# A nanobody against a HIT family protein

The nanobody covered a patch where a helix lay beside beta strands on its target, a HIT family protein from the Bacteroidota/Chlorobiota group. Leucines and isoleucines made this surface largely nonpolar, with polar side chains and backbone groups available for hydrogen bonding. All structures and binding outcomes described here were predictions from modelled interfaces, not measurements.

Target sequence: MKKEDCIFCNIESGAIILNNEMGFVIKDKYPQSKGHLLIIPNDHYENYFDLPEDIRNSLWDLADKAKLLCDSELSPPGYNININNGRSAGQIVMHAHIHLIPRYAK

Starting nanobody: QLQLVESGGGLVQAGGSMRLSCAASGSIRTLAMGWHRQAPGKQRELVAAIFQDNTRYDDSVKGRFTISRDNTKNTVYLQMNSLKVEDTAVYYCARETRLLNKADYWGQGTQVTVSS

This is the structural model for those sequences.
């Protein structure tokens, strides 16, 4: 299900880096590091914990592919994976998404 | 250094089909690869790209062209069906970067000419 006023429900196809049947990958608009990507379900769920198991598994498959893309192009030595669930945890867009954040030497 | 060599171009009648091949000198398994084309008097444009099982196509070729890869042969293919005169161009293979938004390791190109 999609929501008309949700930015992640209305992503232009040109912004999509990778996708599968249940989700897509875009660049973070305000990246914490070079190569910061978001993995996002097609359907609108506000909270990661509300995702059906098949959608959840599909997002992790995409995250693996997104990591391989970062390896190929940027070769970061490490990564953070972060999920903000709820406004108190810093979630700003209320559509579930996984952050993949490449990290470079300090 | 990765080297890319295109083959399979030539003359074909409109409505016909042709398959281009891009042979790489090394492994392409972890790379994004793309086909570009340059028509006379025009700038080079992306036609199709592939990374893992993810494919992208220019709107002008959707439904007619299919990009694929064979990692055991280090080869990328472009199957072109229902060819139009407007598809006439030199076709180039390249390694794509999706995060840096550029391409490199360009091949020398192969001419495709579609006659009416």
């Amino acid at each position: 299900m999609k929501k008309e006023d949700c930015i992640f429900c209305n992503i232009e196809s040109g912004a999509i880096i990778l996708n599968n049947e249940m989700g897509f990958v875009i660049k973070d608009k305000y990246p914490q590091s070079k190569g910061h990507l978001l993995i996002i379900p097609n359907d609108h769920y506000e909270n990661y914990f509300d995702l059906p198991e098949d959608i959840r598994n599909s997002l992790w498959d995409l995250a693996d592919k997104a990591k391989l893309l970062c390896d190929s192009e940027l070769s970061p030595p490490g990564y953070n994976i972060n999920i903000n669930n709820g406004r108190s945890a810093g979630q700003i867009v209320m559509h579930a998404h996984i952050h993949l954040i490449p990290r470079y030497a300090k | 250094q990765l080297q890319l060599v295109e083959s399979g171009g030539g003359l074909v009648q409109a409505g016909g089909s042709m398959r281009l091949s891009c042979a790489a000198s090394g492994s392409i398994r972890t790379l994004a690869m793309g086909w570009h084309r340059q028509a006379p008097g025009k700038q080079r444009e992306l036609v199709a790209a592939i990374f893992q099982d993810n494919t992208r196509y220019d709107d002008s070729v959707k439904g007619r062209f299919t990009i694929s890869r064979d990692n055991t042969k280090n080869t990328v293919y472009l199957q072109m069906n229902s060819l139009k005169v407007e598809d006439t161009a030199v076709y180039y293979c390249a390694r794509e970067t999706r995060l840096l938004n550029k391409a490199d390791y360009w091949g020398q190109g192969t001419q495709v000419t579609v006659s009416s």

Residues were numbered sequentially along each chain, without an antibody numbering scheme. In the binder's first recognition loop, CDR1, the T30 backbone hydrogen-bonded to target S72. In CDR2, F51, N54 and R56 met the target around L18, while CDR3 residues T97 to L100 gathered around target E73. Each candidate was made from, and compared with, the best design so far, called the baseline.

## F51Y

Given F51Y, the model expected diminished binding. The CDR2 phenylalanine had rested against target L18, L68 and L69. The candidate could not be placed reliably, but a hydroxyl would plausibly lack a hydrogen-bond partner among these leucines. F51 stayed.

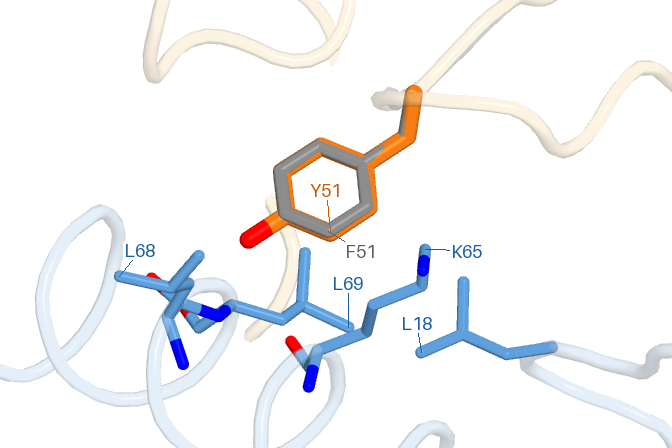
F51Y laid onto the baseline pose, with the old side chain gray, the new one orange and target L18, K65, L68 and L69 blue. Throughout, dashed lines are the polar contacts of just the one model drawn; the text counts only contacts that most of the models share.

## D53Y and L100G

The predicted effect of D53Y with L100G was a far looser hold, and neither was kept. D53 in CDR2 had grazed target K65, and L100 in CDR3 had lain against target L74. No dependable pose emerged. Losing either the charge near lysine or the leucine packing could have been responsible.

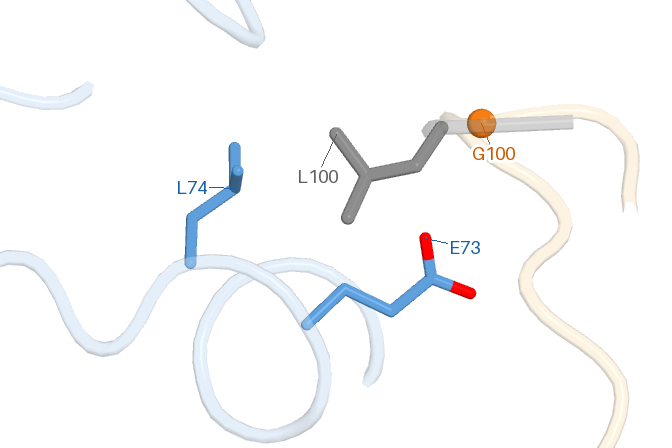
L100G beside target E73 and L74.

## F51Q and L100G

Pairing F51Q with L100G greatly impaired predicted binding. One mutation put a polar amide where the ring had met the target's leucines, and the other removed the side chain touching target L74. Lost nonpolar packing was a reasonable explanation, although the pose was uncertain and the effects inseparable. The baseline stood.

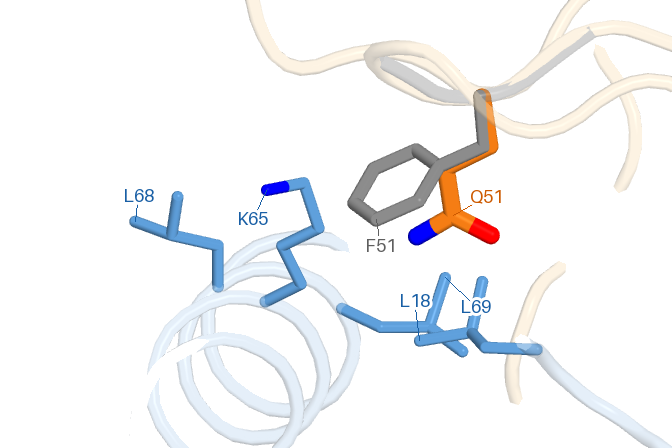
F51Q laid onto the baseline pose, with target L18, K65, L68 and L69.

## L31Y and L99V

Once L31Y and L99V were in the sequence, computed affinity was lower. Position 31 in CDR1 only brushed target S72 with either side chain. In CDR3, L99 had packed against target L37, L69, C70, E73 and L74. Valine kept the backbone hydrogen bonds to target K27 and E73 and met G35, but lost C70 and L74, perhaps for lack of reach. Despite new hydrogen bonds elsewhere, the pair was dropped.

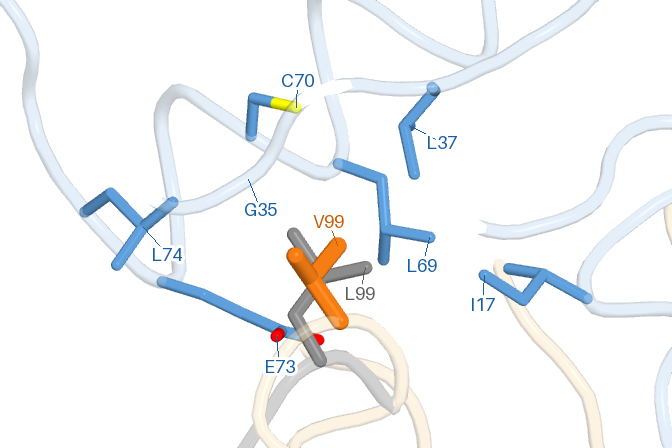
L99V among target G35, L37, L69, C70, E73 and L74.

## L31Q

For the L31Q candidate, modelled binding deteriorated, so leucine remained. Its marginal contact with target S72 did not explain the loss, and glutamine yielded no trustworthy pose to examine.

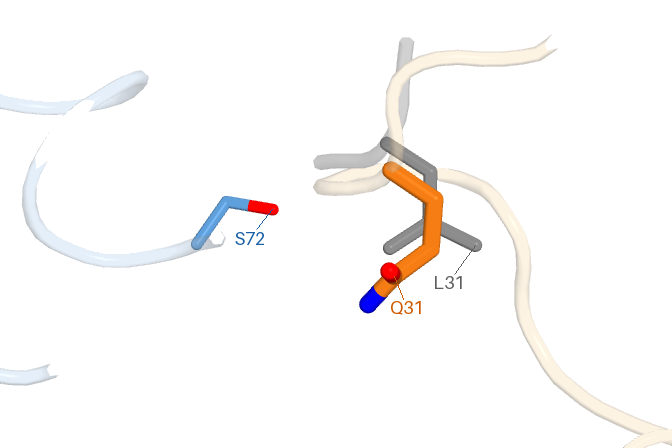
L31Q beside target S72.

## L99F

The verdict on L99F was poorer predicted binding. Phenylalanine added packing against target K27 and G35 but lost C70 and its own backbone hydrogen bond to K27, which binder R98 took over. Binder L100 also left target L74. The ring seemed to fit only by rearranging the loop's contacts, and it was not adopted.

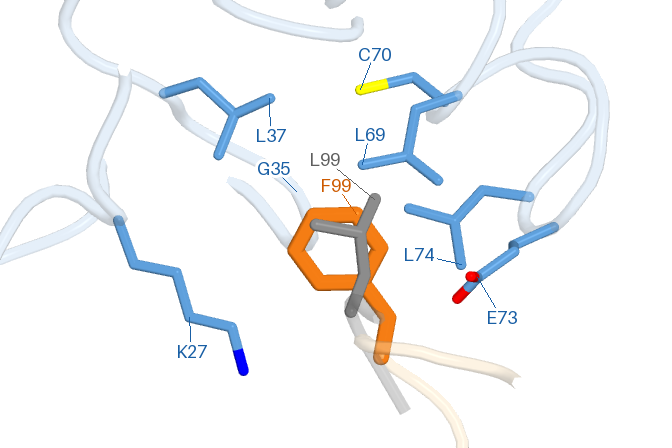
L99F among target K27, G35, L37, L69, C70, E73 and L74.

## R98T and L99V

Given R98T and L99V, binding was expected to weaken. R98 in CDR3 had packed against target I17 and L69 and hydrogen-bonded to the I17 backbone. Both replacements were shorter and may have left the site underfilled, though no reliable structure showed this. Neither was retained.

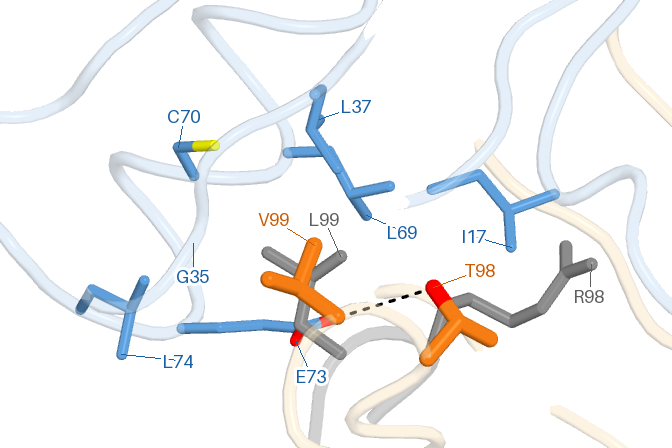
R98T and L99V with target I17, L37, L69, E73 and L74.

## L99H

Changing the binder by L99H made its modelled hold far looser and left its placement unresolved. Histidine's polar ring was probably a poor match for target L37, L69 and L74, since burying polar nitrogens without partners is costly. L99 stayed.

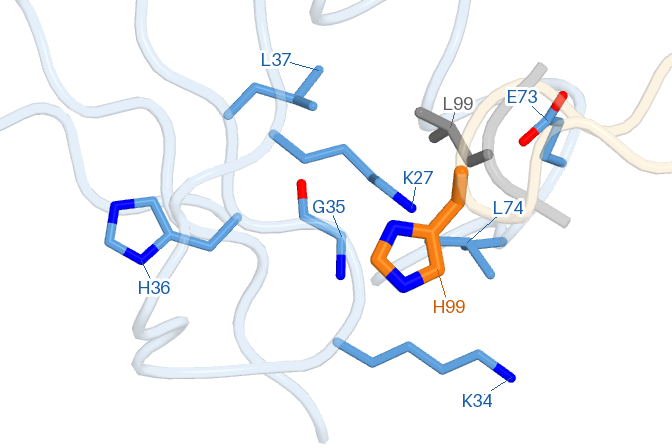
L99H near target K27, G35, L37, E73 and L74.

## D53I

D53I impaired predicted binding and was set aside. Aspartate had only skimmed target K65, but opposite charges attract without close packing. Isoleucine may have forfeited that attraction, although its own contacts could not be established.

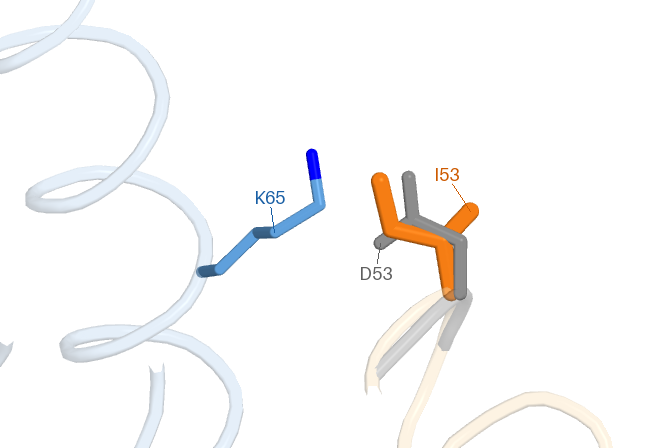
D53I laid onto the baseline pose beside target K65.

## T30S and L99N

With T30S and L99N in place, computed affinity was far lower, and no convincing pose was found. Serine could in principle have preserved the CDR1 backbone bond to target S72, whereas asparagine brought an amide to a leucine-lined site. Suspicion thus fell on L99N, though it was not tested alone. Both were discarded.

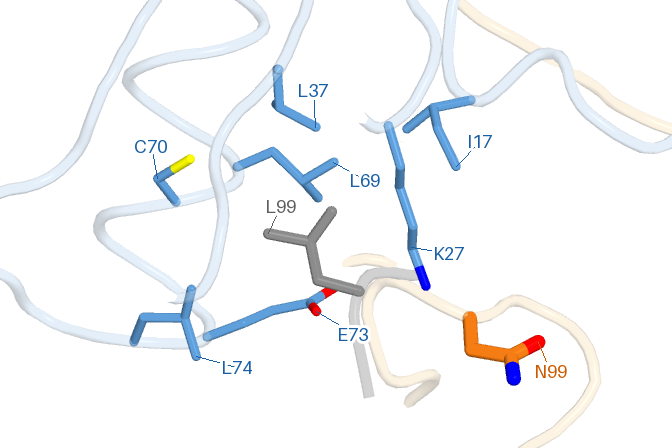
L99N laid onto the baseline pose, with target K27, L37, L69, E73 and L74.

## Q52W

For the Q52W candidate, predicted binding stayed about the same. Tryptophan in CDR2 packed against target K65 and L68, which glutamine had scarcely reached, and binder L100 gained a backbone bond to target E73. However, binder T30 lost its bond to target S72, N54 its bond to the target N19 backbone, and L99 its contact with target L37. Gains and losses apparently cancelled, and the baseline was unchanged.

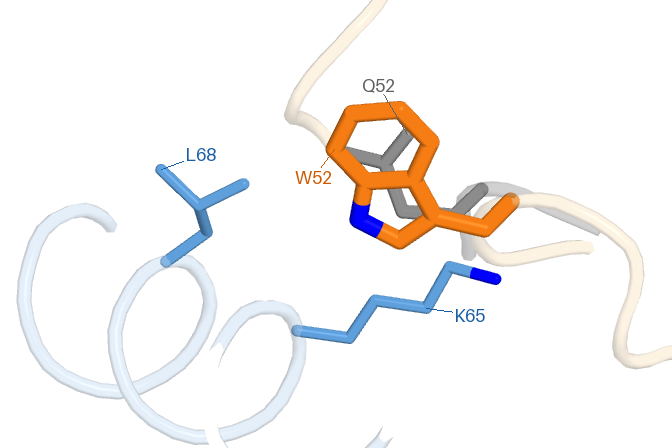
Q52W beside target K65 and L68.

## T97L

The verdict on T97L was improved predicted binding, and it entered the baseline. This CDR3 position packed against target E73 both before and after, so no new partner explained the gain. Leucine may have covered the nonpolar stem of the glutamate more fully.

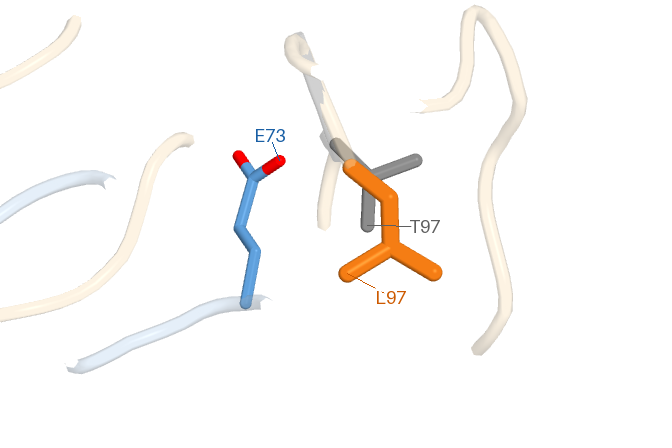
T97L beside target E73.

## Q52L

Given Q52L, the model expected stronger binding. Glutamine's glancing contacts with target K65 and L68 gave way to packing against K65. Leucine plausibly suited the lysine's hydrocarbon chain without the disturbance that accompanied the bulkier tryptophan. Q52L was carried forward with T97L.

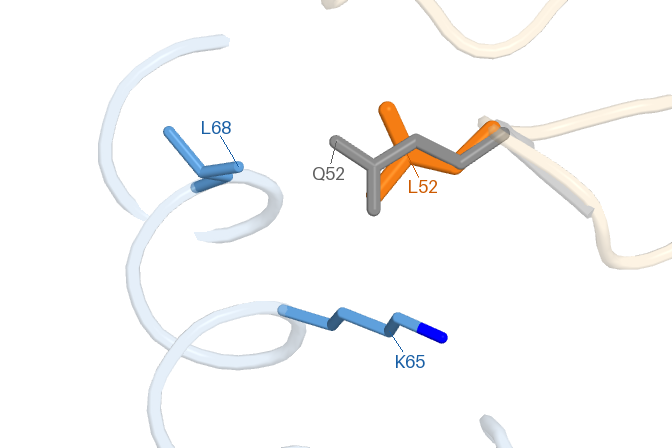
Q52L beside target K65 and L68.

## R98W and K102T

The predicted effect of R98W with K102T was a tighter hold, and both joined the baseline. Like arginine, tryptophan hydrogen-bonded to the target I17 backbone and touched L69, but its other packing shifted from I17 to L18. Binder R56 lost its bond to target I16, and L99 lost contact with target C70. Position 102, also in CDR3, had no steady target contact either way. The indole may have suited the leucines, but a contribution from K102T could not be excluded.

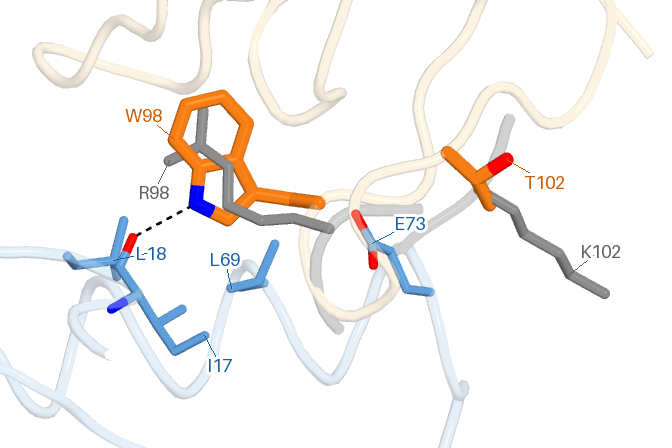
R98W and K102T with target I17, L18, L69 and E73.

## F51W and E96N

Combining F51W with E96N severely impaired modelled binding. W51 kept the leucine contacts and reached target K65, but binder N54 and W98 both lost their packing on target L18, and N54 lost its bond to the target N19 backbone. Position 96 in CDR3 merely grazed target E73 in both forms. The larger ring may have crowded its neighbours, although E96N could also have mattered. The pair was rejected.

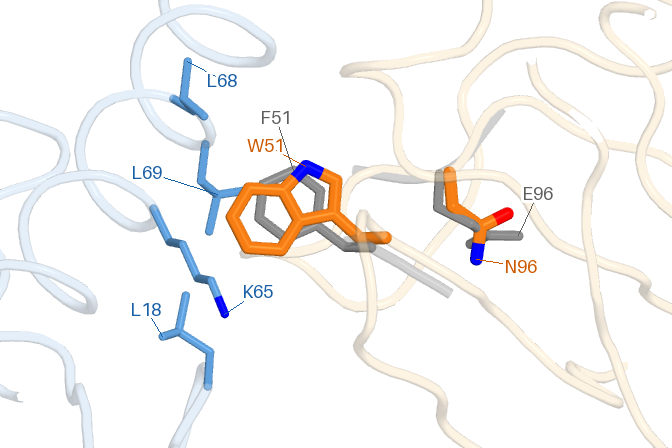
F51W and E96N with target L18, K65, L68 and L69.

## A32H and W98L

Once A32H and W98L were introduced, computed affinity fell, so the baseline stood. In CDR1, histidine added a faint contact with target L69 to the one alanine had made with E73. L98 packed against target I17 instead of L18 and L69, losing the hydrogen bond to I17 while gaining a backbone bond to K27. This candidate alone could not separate the two effects.

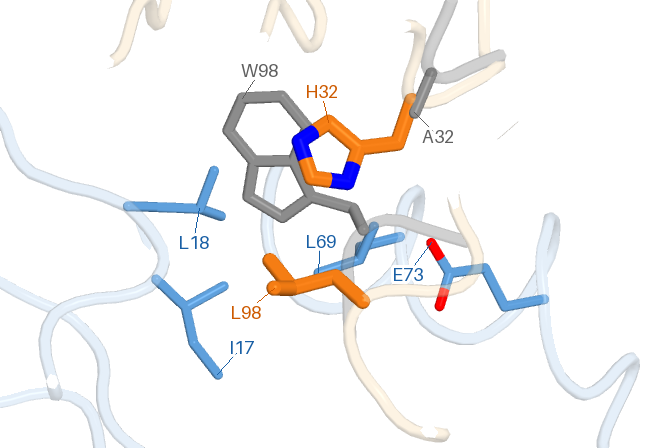
A32H and W98L with target I17, L18, L69 and E73.

## W98L

For W98L alone, predicted binding remained about the same, and W98 was retained. Leucine kept the packing on target L69 and the backbone bond to E73, suggesting that tryptophan's contacts with I17 and L18 were dispensable. The comparison also implicated A32H in the preceding loss, at least alongside L98, perhaps through crowding near target L69.

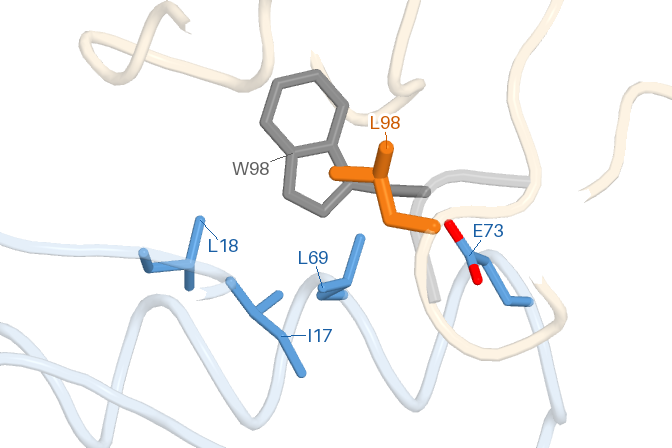
W98L with target I17, L18, L69 and E73.

## The design with Q52L, T97L, R98W and K102T

The best design overall carried these four mutations and was predicted to bind far better than the start.

Final nanobody: QLQLVESGGGLVQAGGSMRLSCAASGSIRTLAMGWHRQAPGKQRELVAAIFLDNTRYDDSVKGRFTISRDNTKNTVYLQMNSLKVEDTAVYYCARELWLLNTADYWGQGTQVTVSS

Its confidently modelled interface also included a salt bridge from binder D53 to target K65 and a hydrogen bond from binder R95 to the backbone of target S72.

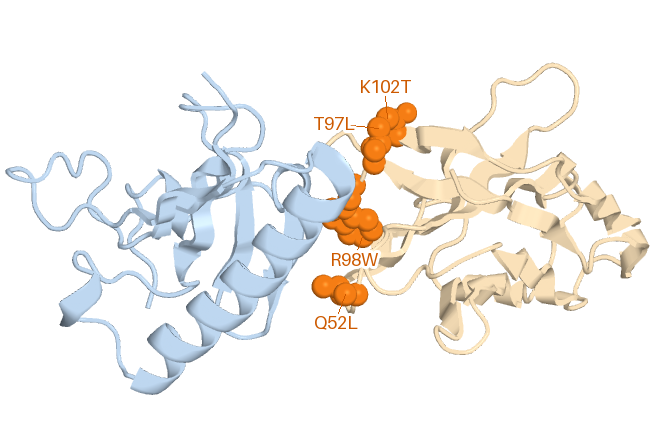
The final complex, with the target pale blue, the binder pale orange and the side chains that differ from the start as orange spheres.

## What the target wanted from a binder

The predictions favored closely fitted nonpolar side chains over the target's leucines. Binder F51 covered target L18, L68 and L69, while L99 met L37, L69 and L74 and bonded through its backbone to K27 and E73. Every candidate that made either position larger, smaller or more polar fared worse. Binder position 98 was more tolerant, accepting tryptophan or leucine against target L69.

Around this core, the predictions favored leucine at binder positions 52 and 97, against target K65 and E73, showing that charged residues can also offer packing surfaces. Aspartate at 53 complemented the lysine's charge, and N54 supplied a hydrogen bond to the target N19 backbone. The models argued against glutamine at binder position 31, histidine at 32 and, less certainly because it appeared only in pairs, glycine at 100. Above all, they disfavored added polarity or bulk at positions 51 and 99.